The starting design is a 65-residue helical minibinder against a HEPN domain-containing protein from the Terrabacteria group.

Target sequence, possibly a single domain: MNPLPEHWLRFAREDLRMAELAFEDEIYNQTCFHAHQAIEKALKACLEAEGKLPPRTHKIADLIARVRGLSLSDLEGKSLRMDRFDIPPRYPDALPGMLPEGWPGRAEALEALDRAREALRRVEALR

Starting binder: ASRKARILMESQIVFLRSRLARGEVDPENRESVRRMIRQLEEIVASGGDLTPEEAAELQALNARI

Here is the predicted structure of the unmutated complex.
């Protein structure tokens, strides 16, 4: 496996930082969006390190299915729920979230954040 | 600006920067996106907030990208 591309990892870390900050301030739609972005970028770093061209998809379910150098099977079932958070933040954001009951709640945001923390931890461990 | 307003502006910076880096901004919008990033960075650094005109410009840009 080639070295992990540092620019993708830097972007992934920035998104994780934003998810953490948003969570602390109870901005849960931003938490979920940035958590999704962090995972996507970390997985794209893995694909590039495997000598693959990252697909154009934003869907982490598609990316998990293609990554070979990292065990992510425990995240695969949850990736479809995470892909619902691929809704760009639009400023000002006054619209309800894409979930049936409105904006993501704290529990959903914490789950998304924990998934991003774990995904980045596993990818960083490959360095 | 309030803490939430700063976080929303920083979130916007990260989002726009990512879109540029991924090649997901049409050529006609790239310079506008770069200018908006610089403008947001300056506002955040100064502790300021978006004016209604600046917020409208950001909203219009987000609709195009």
């Amino acid at each position: 496996m080639n070295p992990l591309p540092e620019h993708w990892l830097r972007f992934a870390r920035e998104d994780l930082r934003m998810a953490e900050l948003a969570f602390e301030d109870e901005i849960y739609n931003q938490t979920c969006f940035h958590a999704h972005q962090a995972i996507e970028k970390a997985l794209k770093a893995c694909l590039e390190a495997e000598g693959k061209l990252p697909p154009r998809t934003h869907k982490i379910a598609d990316l998990i299915a293609r990554v070979r150098g990292l065990s992510l099977s425990d995240l695969e079932g949850k990736s479809l729920r995470m892909d619902r958070f691929d809704i760009p933040p639009r400023y000002p954001d006054a619209l309800p979230g894409m979930l049936p009951e409105g904006w993501p709640g704290r529990a959903e945001a914490l789950e998304a954040l924990d998934r991003a923390r774990e995904a980045l931890r596993r990818v960083e461990a490959l360095r | 600006a309030s803490r939430k307003a700063r976080i929303l502006m920083e979130s916007q910076i990260v989002f726009l920067r990512s879109r540029l880096a991924r090649g997901e901004v049409d050529p006609e919008n790239r310079e506008s996106v770069r200018r908006m990033i610089r403008q947001l960075e300056e506002i955040v650094a100064s502790g300021g907030d978006l004016t209604p005109e600046e917020a409208a410009e950001l909203q219009a840009l987000n609709a195009r990208i």

The structures and outcomes here reflect how a structure prediction model sees the interface, and none comes from an experiment.

The binder lays its first helix across the target's helices, from Asp25 and Ile27 at one end, past Met18 and His34, to Trp8 and Lys41 at the other. Its third helix meets the target loop around Tyr91. Each step makes one substitution in the baseline, the best design so far.

## Step 1: A21I

Binder Ala21, in the first helix, rests against target Phe11. With isoleucine there, the design comes out behind in the prediction. Ile21 still touches Phe11, and binder Arg22 now packs against target His58. These contacts don't explain the setback, though a β-branched side chain may sit awkwardly here.

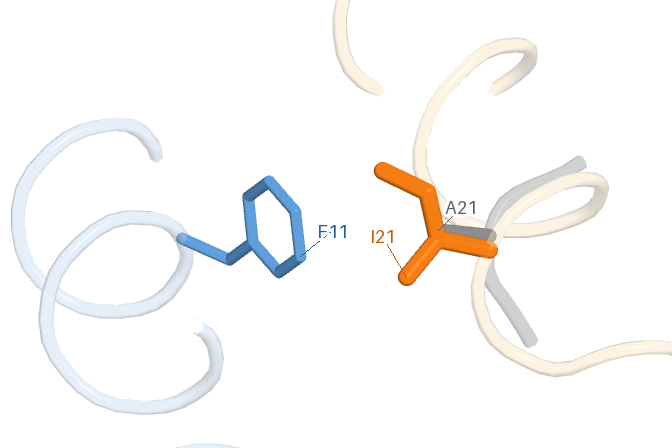
A21I beside target Phe11, with the old side chain gray, the new one orange and target residues blue. Each close-up shows one of several predicted models, with close polar atoms joined by dashes; only those that persist from model to model count as bonds in the text.

## Step 2: I7R

Binder Ile7 packs against target Ala22, Asp25 and Ile27. The arginine variant scores far below the baseline, and the model cannot place it with confidence. A long, charged side chain probably fits poorly in this largely nonpolar patch.

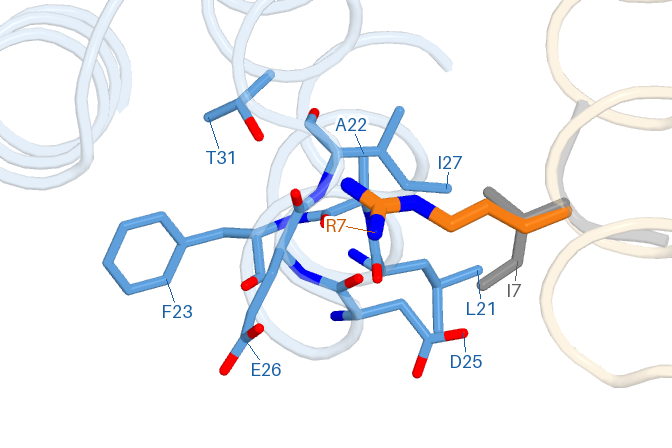
I7R overlaid on the earlier pose, near target Ala22, Asp25 and Ile27.

## Step 3: Q12F

Binder Gln12 hydrogen-bonds to the target backbone at Pro89 and Tyr91. Phenylalanine leaves the prediction essentially unchanged. The ring packs on those same residues, while binder Ala5 reaches target Pro96 and binder Asn62 bonds to the Pro89 backbone. The new contacts may offset the lost ones.

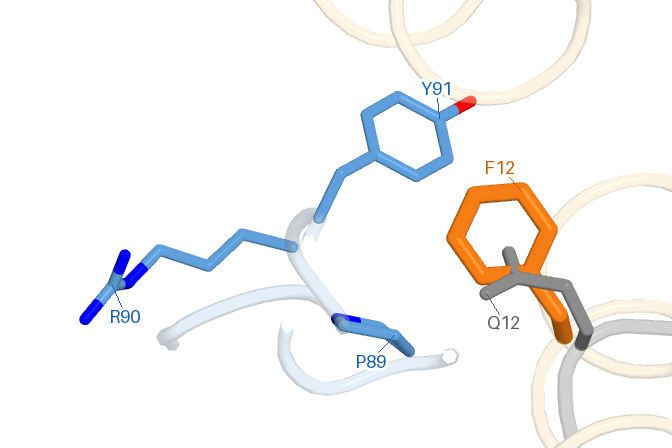
Q12F with target Pro89, Arg90 and Tyr91.

## Step 4: S11D

Binder Ser11 hydrogen-bonds to target Gln30 and His34 and sits against the histidine. Aspartate is predicted to destabilize the complex severely. No reliable pose emerges, plausibly because a larger, charged group has little room in the middle of the interface.

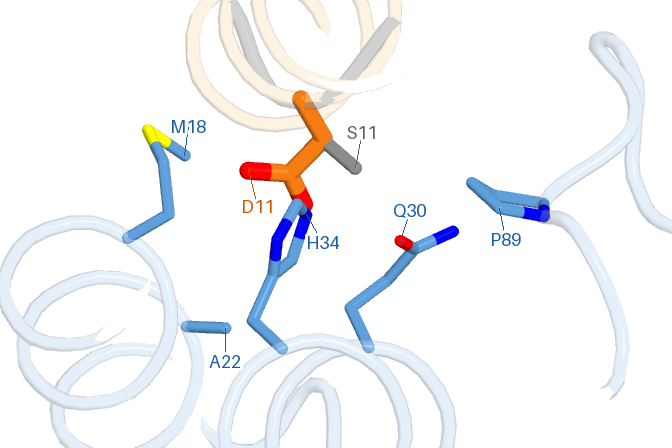
S11D overlaid on the earlier pose, near target Met18, Gln30 and His34.

## Step 5: E10M

Binder Glu10 forms a salt bridge with target Arg17 and lies against target Met18. The methionine variant comes out ahead in the prediction and becomes the baseline. Met10 gives up the salt bridge but keeps the Met18 contact, suggesting that a flexible nonpolar partner for Met18 is worth more than the ion pair.

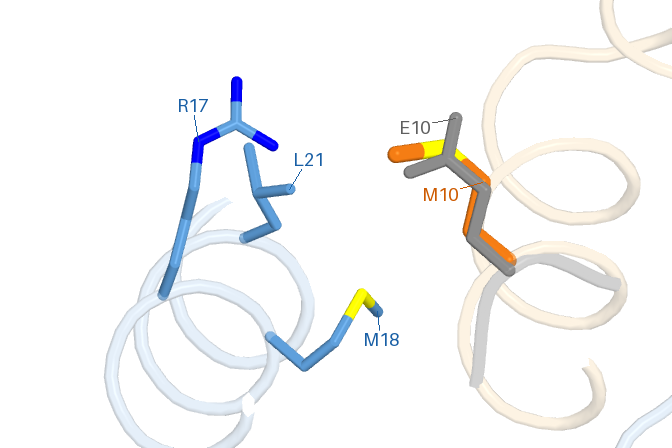
E10M with target Arg17, Met18 and Leu21.

## Step 6: I7N

Asparagine replaces binder Ile7, which lies against target Ala22, Asp25 and Ile27. The design falls far behind in the prediction, with its placement uncertain. Asparagine is neutral and much smaller than arginine, so the shared problem is probably the loss of nonpolar packing.

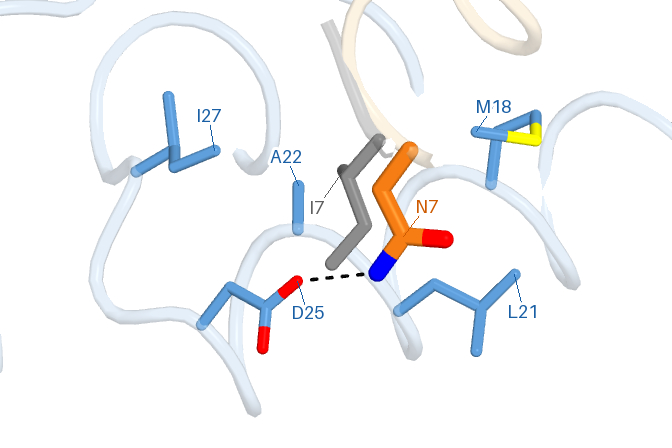
I7N near target Ala22, Asp25 and Ile27.

## Step 7: S11N

Binder Ser11, the hydrogen-bond partner of target Gln30 and His34, becomes asparagine. This variant scores far below the baseline and has no dependable binding mode. Charge alone therefore seems not to explain the aspartate result; serine's small size and hydroxyl geometry are likelier requirements.

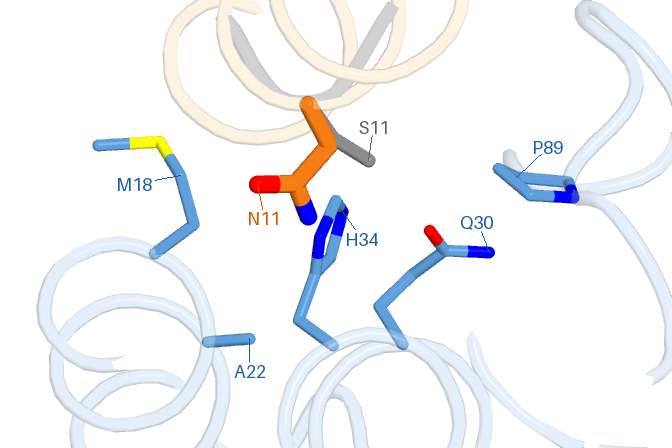
S11N near target Met18, Gln30 and His34.

## Step 8: K4Y

Binder Lys4, early in the first helix, leans on target Ile27. Tyrosine is predicted to destabilize the complex. It keeps that contact and hydrogen-bonds to the backbone of target Ala94, while binder Ile7 gains target Met18. Those gains don't explain the result, but losing a positive charge near acidic target residues might.

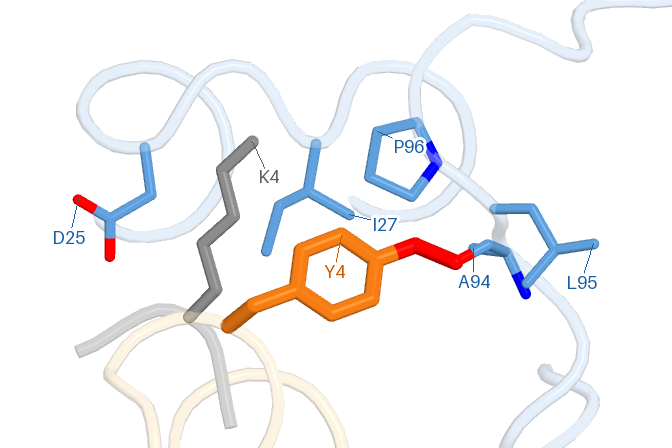
K4Y with target Asp25, Ile27 and Ala94.

## Step 9: R22L

Binder Arg22 packs on target Trp8 and Lys41, pairs with Glu40 and hydrogen-bonds to His58, with its charge close to Lys41 and Lys44. Leucine is predicted to stabilize the complex, and this design becomes the baseline.

Leu22 nestles among target Pro3, His7, Trp8, Phe11 and Lys41. Binder Ser11, Gln12 and Ser18 gain packing on target Met18, Pro89 and Phe11, respectively. Binder Arg17 loses its salt bridge to target Glu14, and binder Glu24 its hydrogen bond to His58. Filling an aromatic pocket and relieving charge repulsion likely outweigh the lost polar contacts.

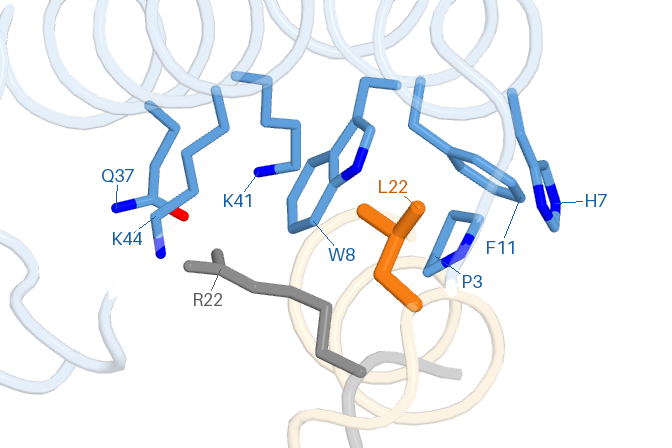
R22L among target Pro3, His7, Trp8, Phe11 and Lys41.

## Step 10: A21G

Glycine removes the methyl group that binder Ala21 sets against target Phe11. The prediction holds about level. Gly21 only grazes Phe11, and binder Arg19, Glu24 and Asp26 lose contacts with target His58, Trp8 and Arg56, respectively. Apparently these matter little.

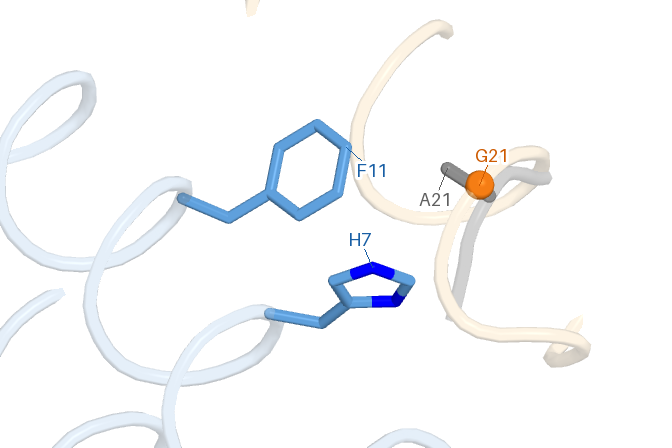
A21G beside target His7 and Phe11.

## Step 11: R30V

Binder Arg30, in the second helix, has no persistent contact with the target. Valine scores about even with the baseline. It makes no lasting contact either, as expected away from the interface.

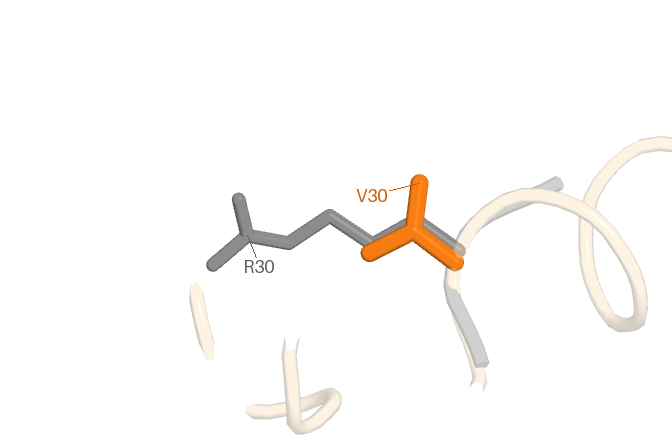
R30V, with no target residue near enough to draw.

## Step 12: M9Y

Binder Met9 touches target Tyr91. With tyrosine, the design is neither ahead nor behind in the prediction. Tyr9 finds no stable partner, and binder Gln59 leaves target Arg90, so both contacts look peripheral.

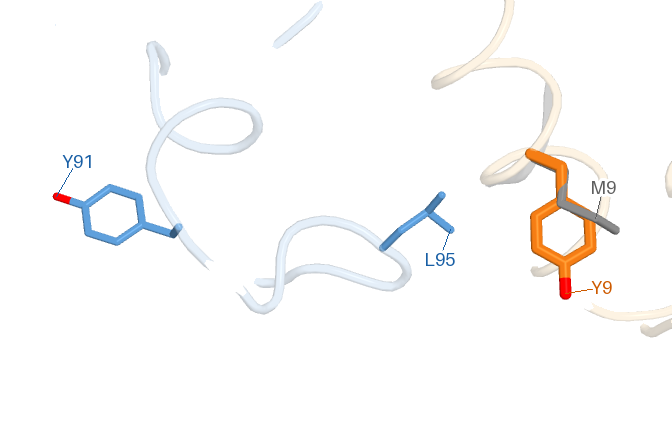
M9Y near target Tyr91 and Leu95.

## Step 13: K4R

Arginine takes the place of binder Lys4 against target Ile27. Predicted stability stays about the same. Arg4 retains the contact and adds a salt bridge to target Asp93, to no evident benefit. Given the tyrosine result, a flexible, positive side chain may be what suits this spot.

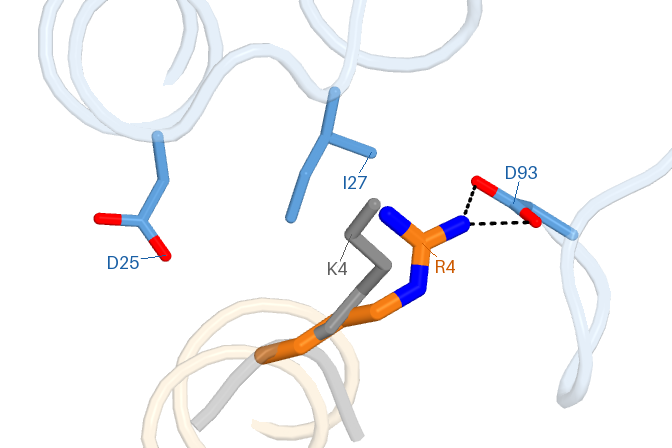
K4R with target Asp25, Ile27 and Asp93.

## Step 14: I65V

Binder Ile65, the last residue, makes no regular contact with the target. Shortening it to valine has little effect on the prediction. Val65 also stays clear, which probably explains the indifference.

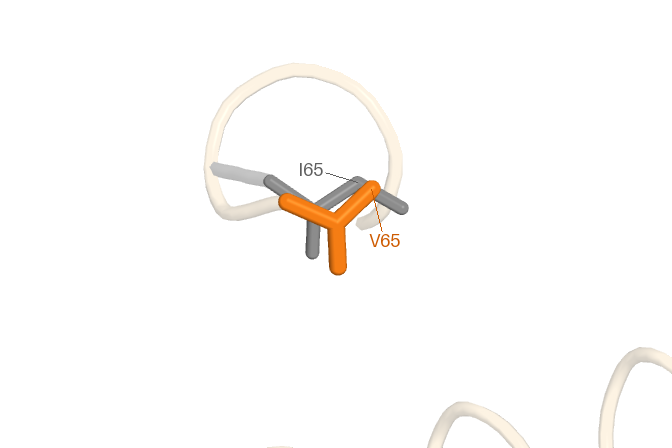
I65V, with no target residue close enough to show.

## Step 15: I7V

Valine trims binder Ile7 where it meets target Ala22, Asp25 and Ile27. The variant scores on a par with the baseline. Val7 keeps these contacts, though binder Gln59 slips off target Arg90. Nonpolar character seems to matter more here than exact size.

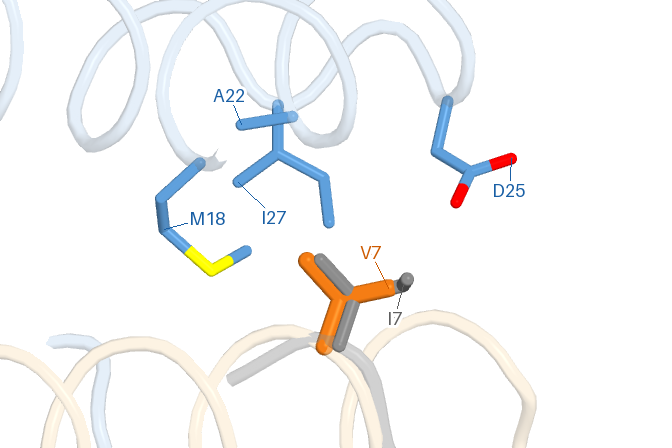
I7V with target Met18, Ala22, Asp25 and Ile27.

## Step 16: R3Q

Binder Arg3 packs on target Asp25 and forms a salt bridge with it. Glutamine makes no appreciable difference to the prediction. Gln3 hardly reaches Asp25, so this ion pair at the interface's edge appears dispensable.

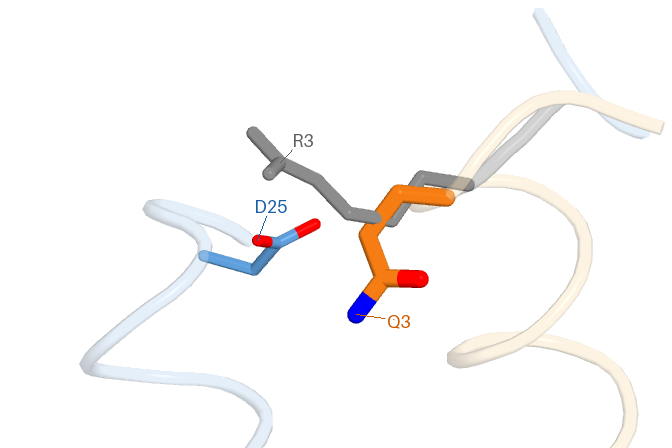
R3Q beside target Asp25.

## Step 17: A21E

Glutamate replaces binder Ala21 next to target Phe11. The design scores about the same as the baseline. Glu21 maintains the contact, and the backbone of binder Glu24 gains a hydrogen bond to target Arg56. Isoleucine's penalty thus seems unrelated to size alone, although it arose on an earlier baseline.

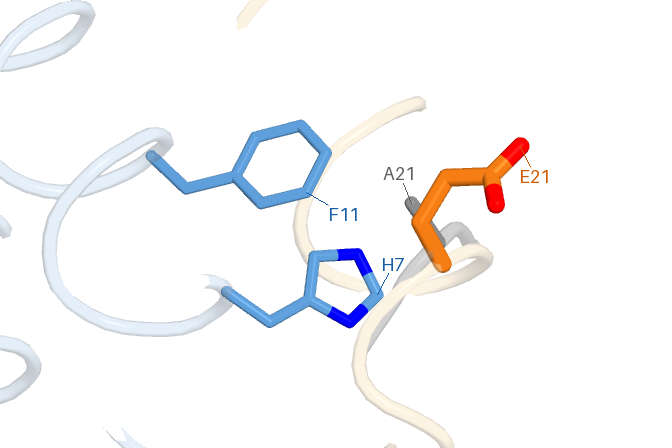
A21E beside target His7 and Phe11.

## The final design

The best design carries E10M and R22L. It comes out far ahead of the start in the prediction, with a confidently modelled interface.

Final binder: ASRKARILMMSQIVFLRSRLALGEVDPENRESVRRMIRQLEEIVASGGDLTPEEAAELQALNARI

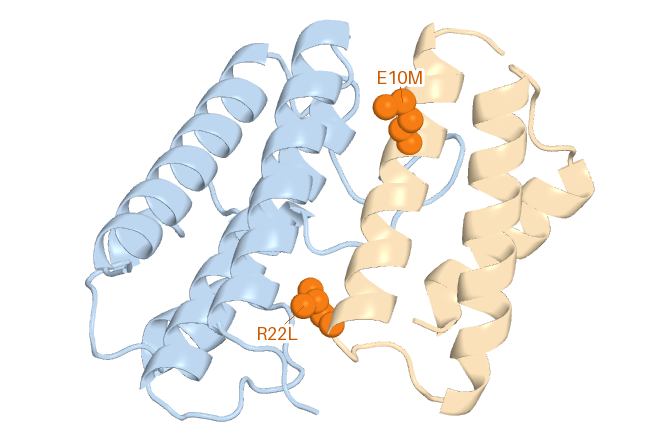
The final complex, with the target pale blue, the binder pale orange and the substituted side chains as orange spheres.

## What this target wants

The predictions favor a helix that presents nonpolar side chains along its length: isoleucine or valine at binder position 7 against target Ala22 and Ile27, methionine at 10 against target Met18, and leucine at 22 in the pocket by target Trp8 and Phe11. At binder position 11 they favor serine, hydrogen-bonded to target Gln30 and His34, and at 4 either lysine or arginine. Binder Leu8, Val14, Phe15 and Ser18 also line the modelled interface but remain untested.

They disfavor polar or charged residues at binder position 7, aspartate or asparagine at 11, tyrosine at 4, isoleucine at 21, and arginine at 22 beside the target's lysines. Positions 3, 9, 12, 30 and 65 tolerate the substitutions tried. Overall, well-fitted nonpolar packing appears to do more for predicted binding than salt bridges at the rim.